A phenylalanine on a short helix, with a leucine beside it, forms the hydrophobic center of this site on a CheW-like domain-containing protein from an unclassified Clostridium. Nearby runs a strand rich in glutamate. The binder is a nanobody, numbered sequentially rather than by an antibody scheme.

Target sequence: MNREKEGCRMEIETARELLCFSSDGAYYAVDFLDIVEICIHIRLQFVPRQPEHFCGVFYYKGMIVPVVRLGGRREEMPDGNATVLVVKGKPDLFGILLPGSPWMESVEEKHLAKDHSGAVIPERWAAKGIYWKHDRMICLLDIDRSKEMLSADVRI

Starting nanobody: QVQLVESGGGLVQAGGSLRLSCAASGFTSTIDVMGWYRQAPGKEREFVAAISSSVGFSYYADSVKGRFTISRDNAKNTVYLQMNSLKPEDTAVYYCAVRAVDYGSRGLRYKYWGQGTQVTVSS

Modelled complex:
């Protein structure tokens, strides 16, 4: 029994907590701090004259949130059962369509390689770097920079 | 001196509940993520739950979804784990983890671990 013992022992490491997911055969991550919510069972509303990566919009707490897909493939829009990762972006929120179940990783900052030349980074997305975990190359997305690049094509 | 003080562990019957607490003190930097991990004998340490301090986004491992609830009190720098419907498979040492931002470096984050608190669920 040692529940109330001293909390004096500390292990100090530099770390990022990442929400990871796969899309179109590649692995991506978003920093836990960039996440607002994971919304499930979302029916997206179509908006005409939008770029190929645009999946639609949905209402989120009184706001219209645009949703984009990650990856270059043209797949059918989810039929009323989308899972959307809502992320912070300045000044507005946006959503990333999640094709499967995400998971958590903790990575040391020093192991995050900023040279991501070997990673598959979809058009109009930016990365902060990559790391290797369990034989997977995981690309950490730069949410703010990606929002700027994605927004350049949106005509709302 | 930075400290993490865990409490609330113990022995409980299957189907029972426990509430873990982890109080963080001595931090001069901003705590931005708090969470819980666990390690059963002979197994690797595994993620249980985490919560952000900014918007309160929480995320759970699949094995505990619907049974465990993470919450925080930012004024006290304390994170809680309410564990309901406990199963023998939840038996483990539970570790508090805290991530804080070092003002001397943009985006550099330090992760601190508590000493752990034993949770034992008997059948």
């Amino acid at each position: 029994m040692n529940r109330e013992k001293e909390g004096c022992r500390m292990e100090i490491e530099t770390a990022r907590e990442l929400l990871c997911f796969s899309s179109d055969g590649a692995y991506y991550a978003v920093d836990f701090l960039d996440i607002v919510e994971i919304c499930i069972h979302i029916r997206l509303q179509f908006v005409p004259r939008q770029p190929e990566h645009f999946c639609g919009v949905f209402y989120y707490k009184g706001m219209i949130v645009p949703v984009v897909r990650l990856g270059g493939r043209r797949e059918e829009m989810p039929d009323g059962n989308a899972t959307v990762l809502v992320v912070k972006g300045k000044p507005d929120l946006f959503g990333i369509l999640l094709p499967g179940s995400p998971w958590m990783e903790s990575v040391e900052e020093k192991h995050l390689a900023k040279d991501h030349s070997g990673a598959v980074i979809p058009e109009r997305w930016a990365a902060k770097g990559i790391y290797w975990k369990h034989d997977r190359m995981i690309c950490l997305l730069d949410i703010d920079r990606s929002k700027e690049m994605l927004s350049a094509d949106v005509r709302i | 001196q930075v400290q993490l003080v865990e409490s609330g562990g113990g022995l409980v019957q299957a189907g029972g509940s426990l509430r873990l607490s982890c109080a963080a003190s001595g931090f001069t930097s901003t705590i931005d993520v708090m969470g819980w991990y666990r390690q059963a004998p002979g197994k690797e340490r595994e993620f249980v739950a985490a919560i952000s301090s900014s918007v309160g986004f929480s995320y759970y491992a699949d094995s505990v979804k619907g049974r465990f609830t993470i919450s925080r009190d930012n004024a006290k720098n304390t994170v809680y784990l309410q564990m309901n419907s406990l199963k023998p498979e939840d038996t483990a040492v539970y570790y508090c983890a805290v991530r804080a931002v070092d003002y001397g470096s943009r985006g550099l984050r330090y992760k601190y671990w508590g000493q752990g608190t034993q949770v034992t669920v008997s059948s």

Initially, the binder's CDR1 and CDR2 loops cover target F32 and L33, while CDR3 follows the strand from target I12 to E17. All structures and effects described here are computed predictions, plausible but untested by experiment.

## Variant 1

The starting design receives D32A + S54D + R109K + K111R. Binder D32 rests on target L33, S54 hydrogen-bonds to target K88, and R109 and K111 form salt bridges with target D31 and E17, respectively.

The combination is expected to enhance affinity and is carried forward. D54 now forms a salt bridge with target K88, while R111 keeps the bridge to target E17 and reaches A15 and S106. These gains may outweigh the loss of the bridge from position 109 and of a backbone bond to target E13.

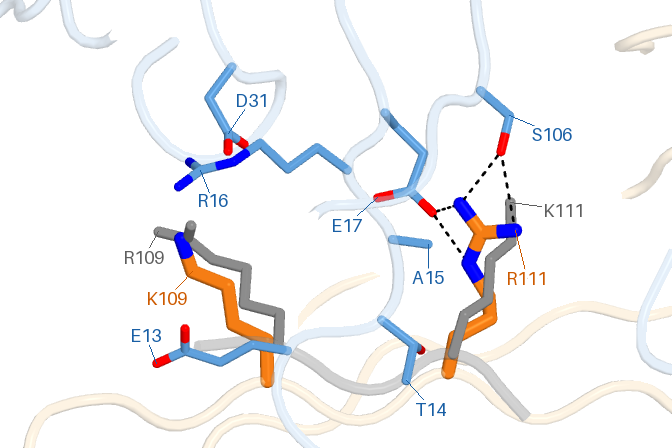
K111R and R109K near target R16, E17, D31 and S106, with old side chains gray, new ones orange and target residues blue. Only one of the repeated predictions is pictured each time, with dashes for its possible hydrogen bonds; the text counts only contacts that most of the models share.

## Variant 2

F57K + R99F replaces a ring lying against target F32 and I35 through I38, and an arginine paired with target E17 and D31.

This is expected to reduce affinity sharply, and no reliable pose emerges. Putting charge on a largely hydrophobic patch while removing it from an acidic one probably suits neither surface.

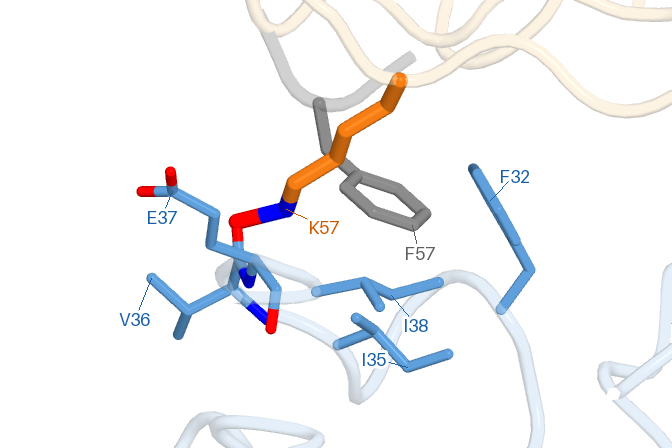
F57K beside target F32, I35, V36 and I38.

## Variant 3

Next comes I51L + Y59Q + R99M + R111Y. Binder I51 grazes target F32, Y59 nestles among target L19, F32, I38, P102 and M104, and both arginines pair with target E17.

A large reduction in affinity is expected, and the binder cannot be placed with confidence. Losing a well-packed ring together with two positive charges is a plausible cause.

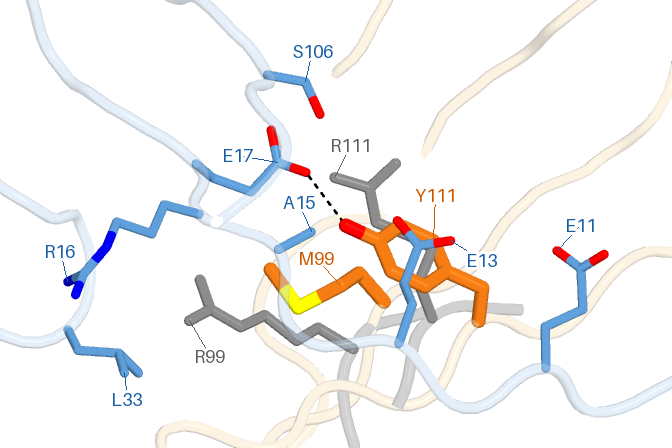
R111Y and R99M near target E17, L33 and S106.

## Variant 4

In V33G + V55I + L108Y + R111Y, the outgoing V33 touches target F32 and L33, and R111 engages target A15, E17 and S106. Binder V55 and L108 make little or no contact.

These substitutions are expected to reduce affinity. Y111 hydrogen-bonds to target E17 but cannot form a salt bridge, and G33 loses target F32. The closer fit of I55 against target V36 apparently does not compensate.

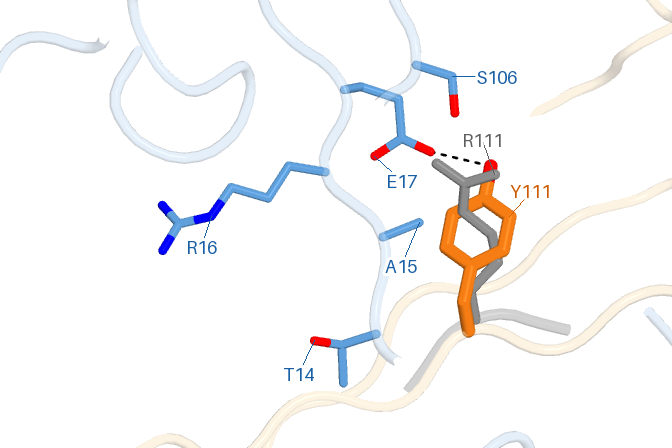
R111Y beside target A15, E17 and S106.

## Variant 5

S52I + Y59W enlarges two CDR2 residues. S52 brushes target F32, while Y59 lies against it and hydrogen-bonds to the backbone of target P102.

The pair is expected to reduce affinity greatly, leaving no dependable pose. Crowding near target F32 or loss of the tyrosine hydroxyl could be responsible.

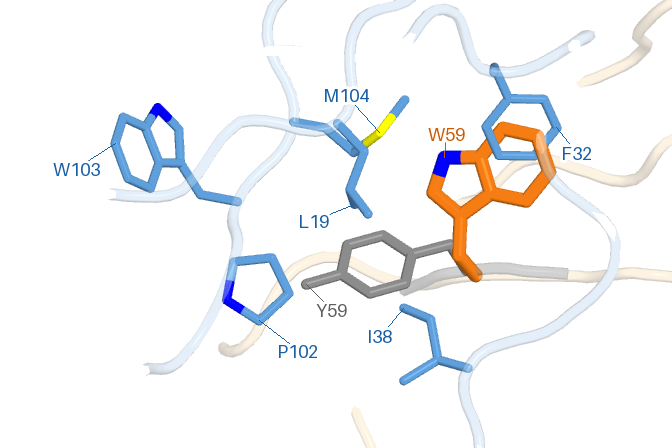
Y59W, laid onto the earlier design's pose, among target L19, F32, I38 and P102.

## Variant 6

S29F + D54S + V101R + K109Y spans all three loops. D54 pairs with target K88, V101 skims target L33, K109 sits near target R16, and S29 has no steady partner.

Affinity is expected to fall steeply. The pose is uncertain, so contacts cannot identify the cause, although serine necessarily gives up the salt bridge.

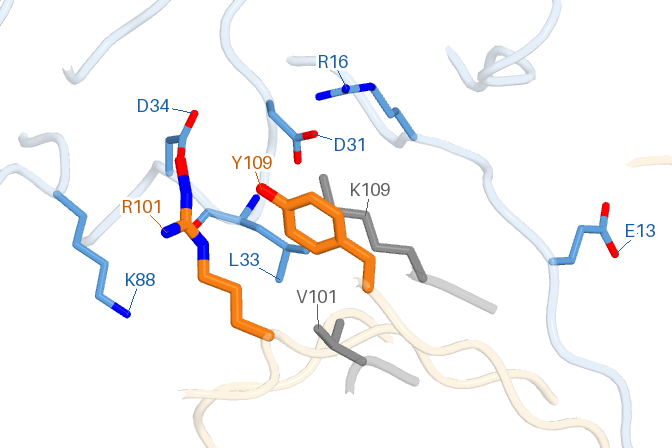
K109Y and V101R near target R16, D31 and L33.

## Variant 7

Variant 1, still the best design so far, receives L108I + K109D. L108 has no stable contact, and K109 holds a positive charge near the likewise positive target R16.

The change is expected to enhance affinity, and both substitutions are kept. D109 touches the target only lightly, so it may help mainly by relieving repulsion. Binder I108 and Y110 settle against target T14, and framework R45 gains a salt bridge to target E11.

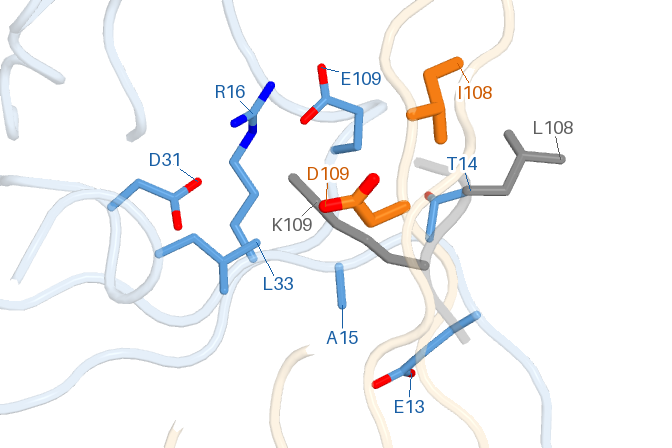
K109D and L108I near target T14, A15 and R16.

## Variant 8

I51L + F57W + Y110E + R111E alters two residues by target F32 and two along the strand. There, Y110 covers target I12 and T14, and R111 pairs with target E13 and E17.

This set is expected to reduce affinity substantially. The binder shifts, although W57 retains most of the old ring's contacts. E110 scarcely reaches target I12, and E111 faces target E17, suggesting that lost packing and charge repulsion both contribute.

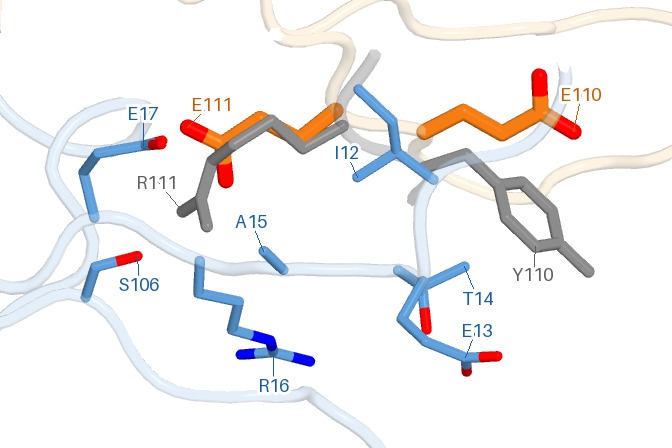
R111E and Y110E beside target I12, E13 and E17.

## Variant 9

The binder residues replaced in A32L + S52L + V55Q + I108N lie against target L33, F32, V36 and T14, respectively.

Much lower affinity is expected. In the shifted pose, L52 alone among them keeps its contact, and the salt bridges to target E11 and K88 disappear. Larger side chains at positions 32 and 52 may push the binder out of register.

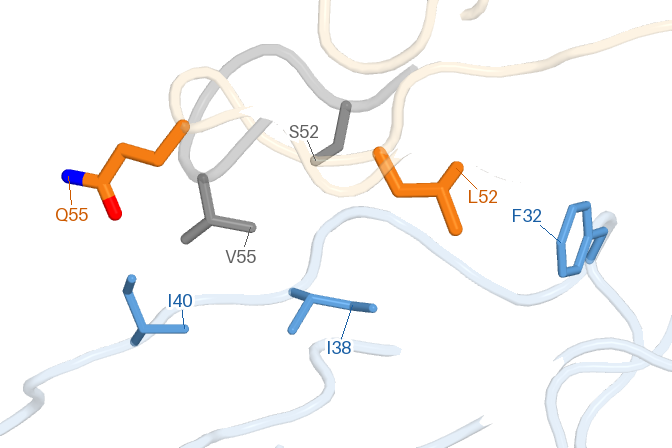
S52L and V55Q near target F32, I38 and I40, with the old binder laid onto the new pose.

## Variant 10

A32N + D54S + I108L + D109Y revisits positions changed earlier. A32 touches target L33, D54 pairs with target K88, I108 meets target T14, and D109 makes only glancing contacts.

Together they are expected to reduce affinity. Y109 gains packing against target L33 and a backbone bond to target A15. However, S54 offers only a hydrogen bond to target K88 and L108 loses target T14, which probably costs more.

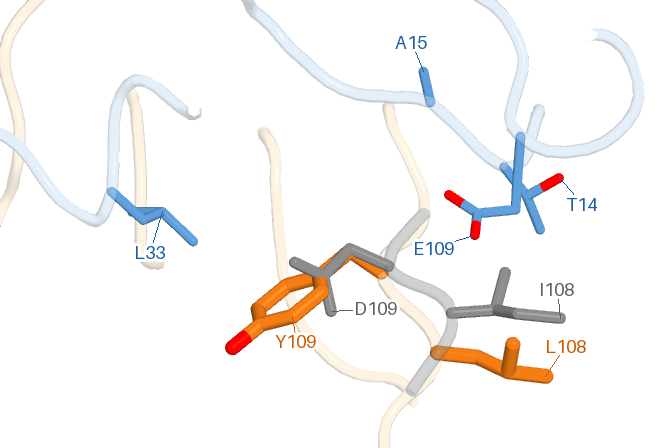
D109Y and I108L near target T14, A15 and L33.

## Variant 11

S53T + V101R + D102R + R106G is applied to variant 7. Apart from V101 brushing target L33, none of the old residues contacts the target steadily.

The result is an expected enhancement of affinity, making this the best design so far. The new residues' contacts do not explain it, since only R102 even grazes the target, at I12. Elsewhere, binder Y37 takes over from R111 in bonding to target S106, Y59 reaches target W103, and R99 packs against target E17. A more positive CDR3 may also suit this acidic site.

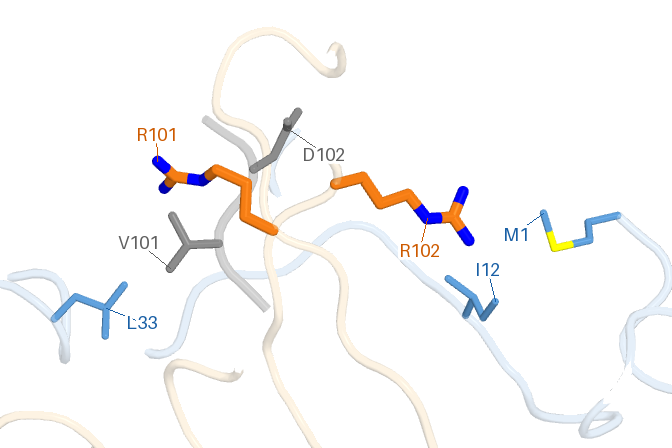
V101R and D102R with target M1, I12 and L33.

## Variant 12

F57H + Y59W + R102I + R111F changes both rings around target F32, the arginine grazing target I12, and the arginine bridging target E13 and E17.

It is expected to reduce affinity severely, and no trustworthy pose is found. Phenylalanine cannot replace the salt bridges, and the new CDR2 rings may fit poorly, but these effects cannot be separated.

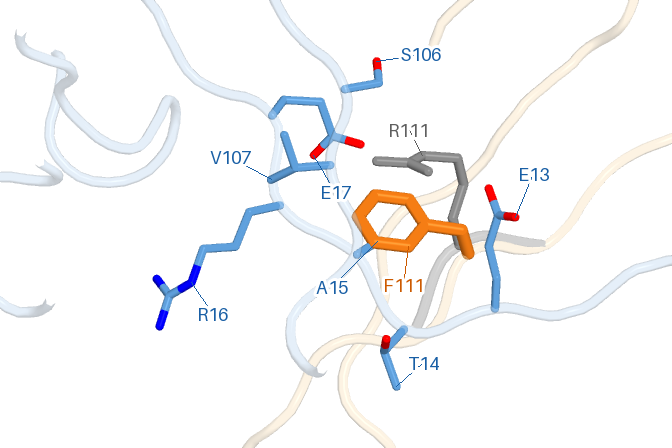
R111F, laid onto the earlier design's pose, near target E13, E17 and V107.

## Variant 13

S52I + D54W + V55Y + F57L remodels CDR2. S52 and F57 touch target F32, D54 pairs with target K88, and V55 skims target I35, V36 and K88.

The expected loss of affinity is large. I52 still meets target F32, but W54, Y55 and L57 find no steady partners. Added hydrophobicity seems a poor substitute for matching shape and charge.

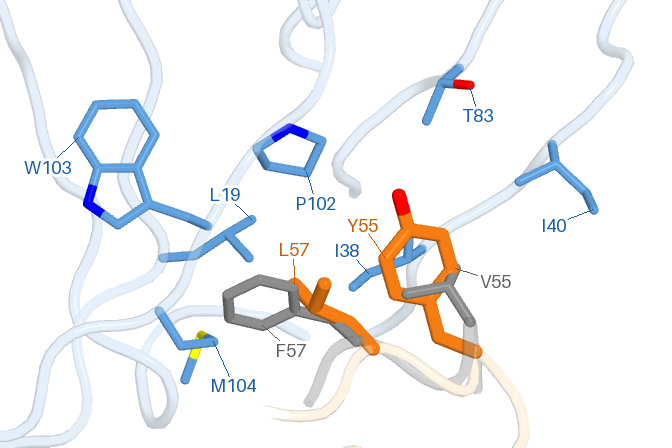
F57L and V55Y near target I38, I40 and P102, with the old binder laid onto the new pose.

## Variant 14

With F57P + R102K + Y110L + R111Y, the ring spanning target F32 and I35 through I38 is replaced, along with CDR3 residues facing target I12 to E17.

This variant is expected to reduce affinity considerably. P57 reaches only target F32 and I35, and L110 moves to target I12. Y111 preserves the backbone bond to target E13 but neither salt bridge. Reduced packing and lost charge pairing are the likely causes.

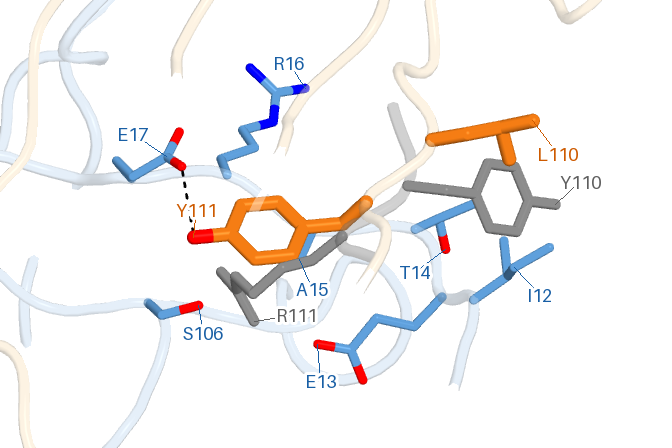
R111Y and Y110L beside target I12, E13 and E17.

## Variant 15

F57I + Y59S changes only the two CDR2 rings, which together cover the target from F32 and I38 across to P102 and M104.

Removing both is expected to reduce affinity strongly. The binder slides, leaving I57 on target W103 and M104 and S59 bonded to the backbone of target M104. Neither touches target F32, which suggests that the aromatic pair fixes the binder's position.

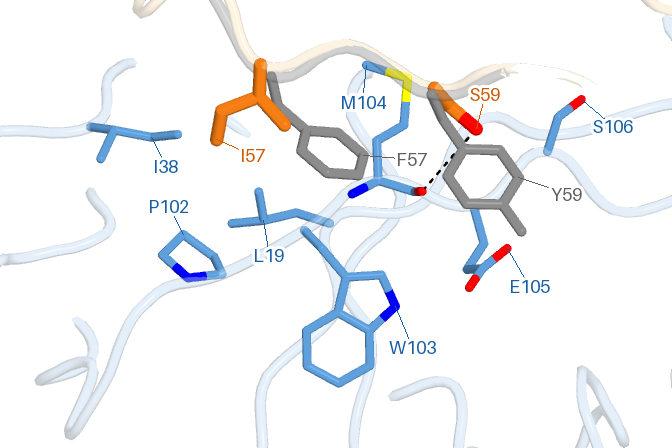
Y59S and F57I near target P102, W103 and M104, with the old binder laid onto the new pose.

## Variant 16

In Y59H + R99I + I108D + Y110A, the outgoing Y59 fills the hydrophobic patch, R99 bridges target E17 and D31, and I108 and Y110 rest on target T14.

A major reduction in affinity is expected, with no convincing pose. The simultaneous loss of packing and salt bridges probably leaves too little to hold the binder in place.

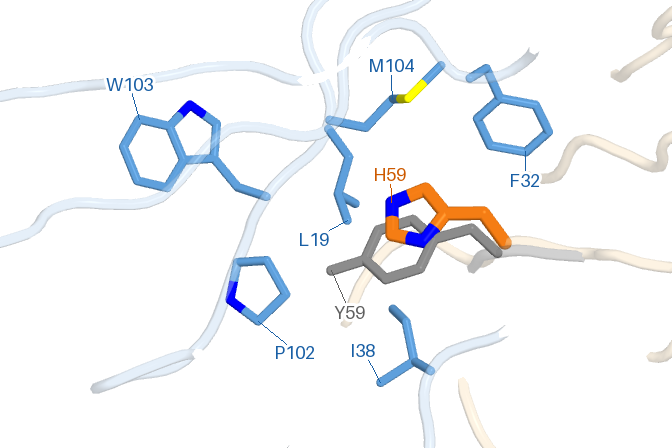
Y59H, laid onto the earlier design's pose, among target L19, F32, P102 and M104.

## The resulting design

Variant 11 is the best overall, carrying D32A + S53T + S54D + V101R + D102R + R106G + L108I + R109D + K111R relative to the start. These substitutions are expected to enhance affinity greatly, and the interface is predicted with confidence.

Final nanobody: QVQLVESGGGLVQAGGSLRLSCAASGFTSTIAVMGWYRQAPGKEREFVAAISTDVGFSYYADSVKGRFTISRDNAKNTVYLQMNSLKPEDTAVYYCAVRARRYGSGGIDYRYWGQGTQVTVSS

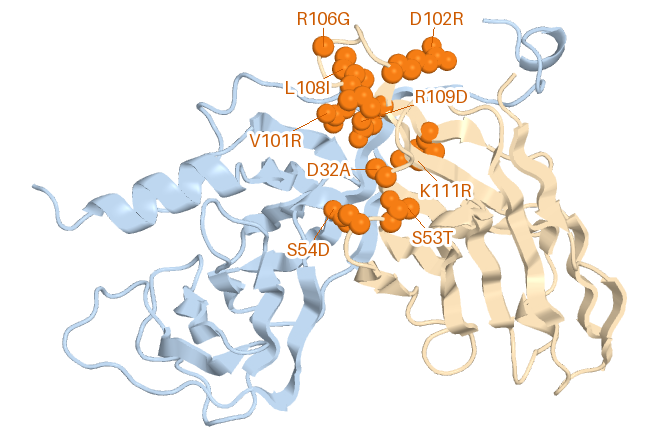
The final complex, with the target pale blue, the binder pale orange and side chains that differ from the start as orange spheres.

The predictions favor a binder that pairs aromatic packing with well-placed charges, although substitutions always come in groups here and individual roles remain inferences. Binder F57 and Y59 cover the patch around target F32, with Y59 also bonding to the backbone of target P102. The compact binder residues A32, V33, A50 and S52 complete the fit over the helix.

Along the acidic strand, the predictions favor arginine at binder positions 99 and 111, which between them pair with target E13, E17 and D31. They also favor binder I108 and Y110 against target T14, aspartate at 54 opposite target K88, and aspartate over lysine at 109 near target R16. They disfavor replacing either CDR2 ring, even with another aromatic, adding bulk at position 52, and making position 99 or 111 neutral or 111 acidic.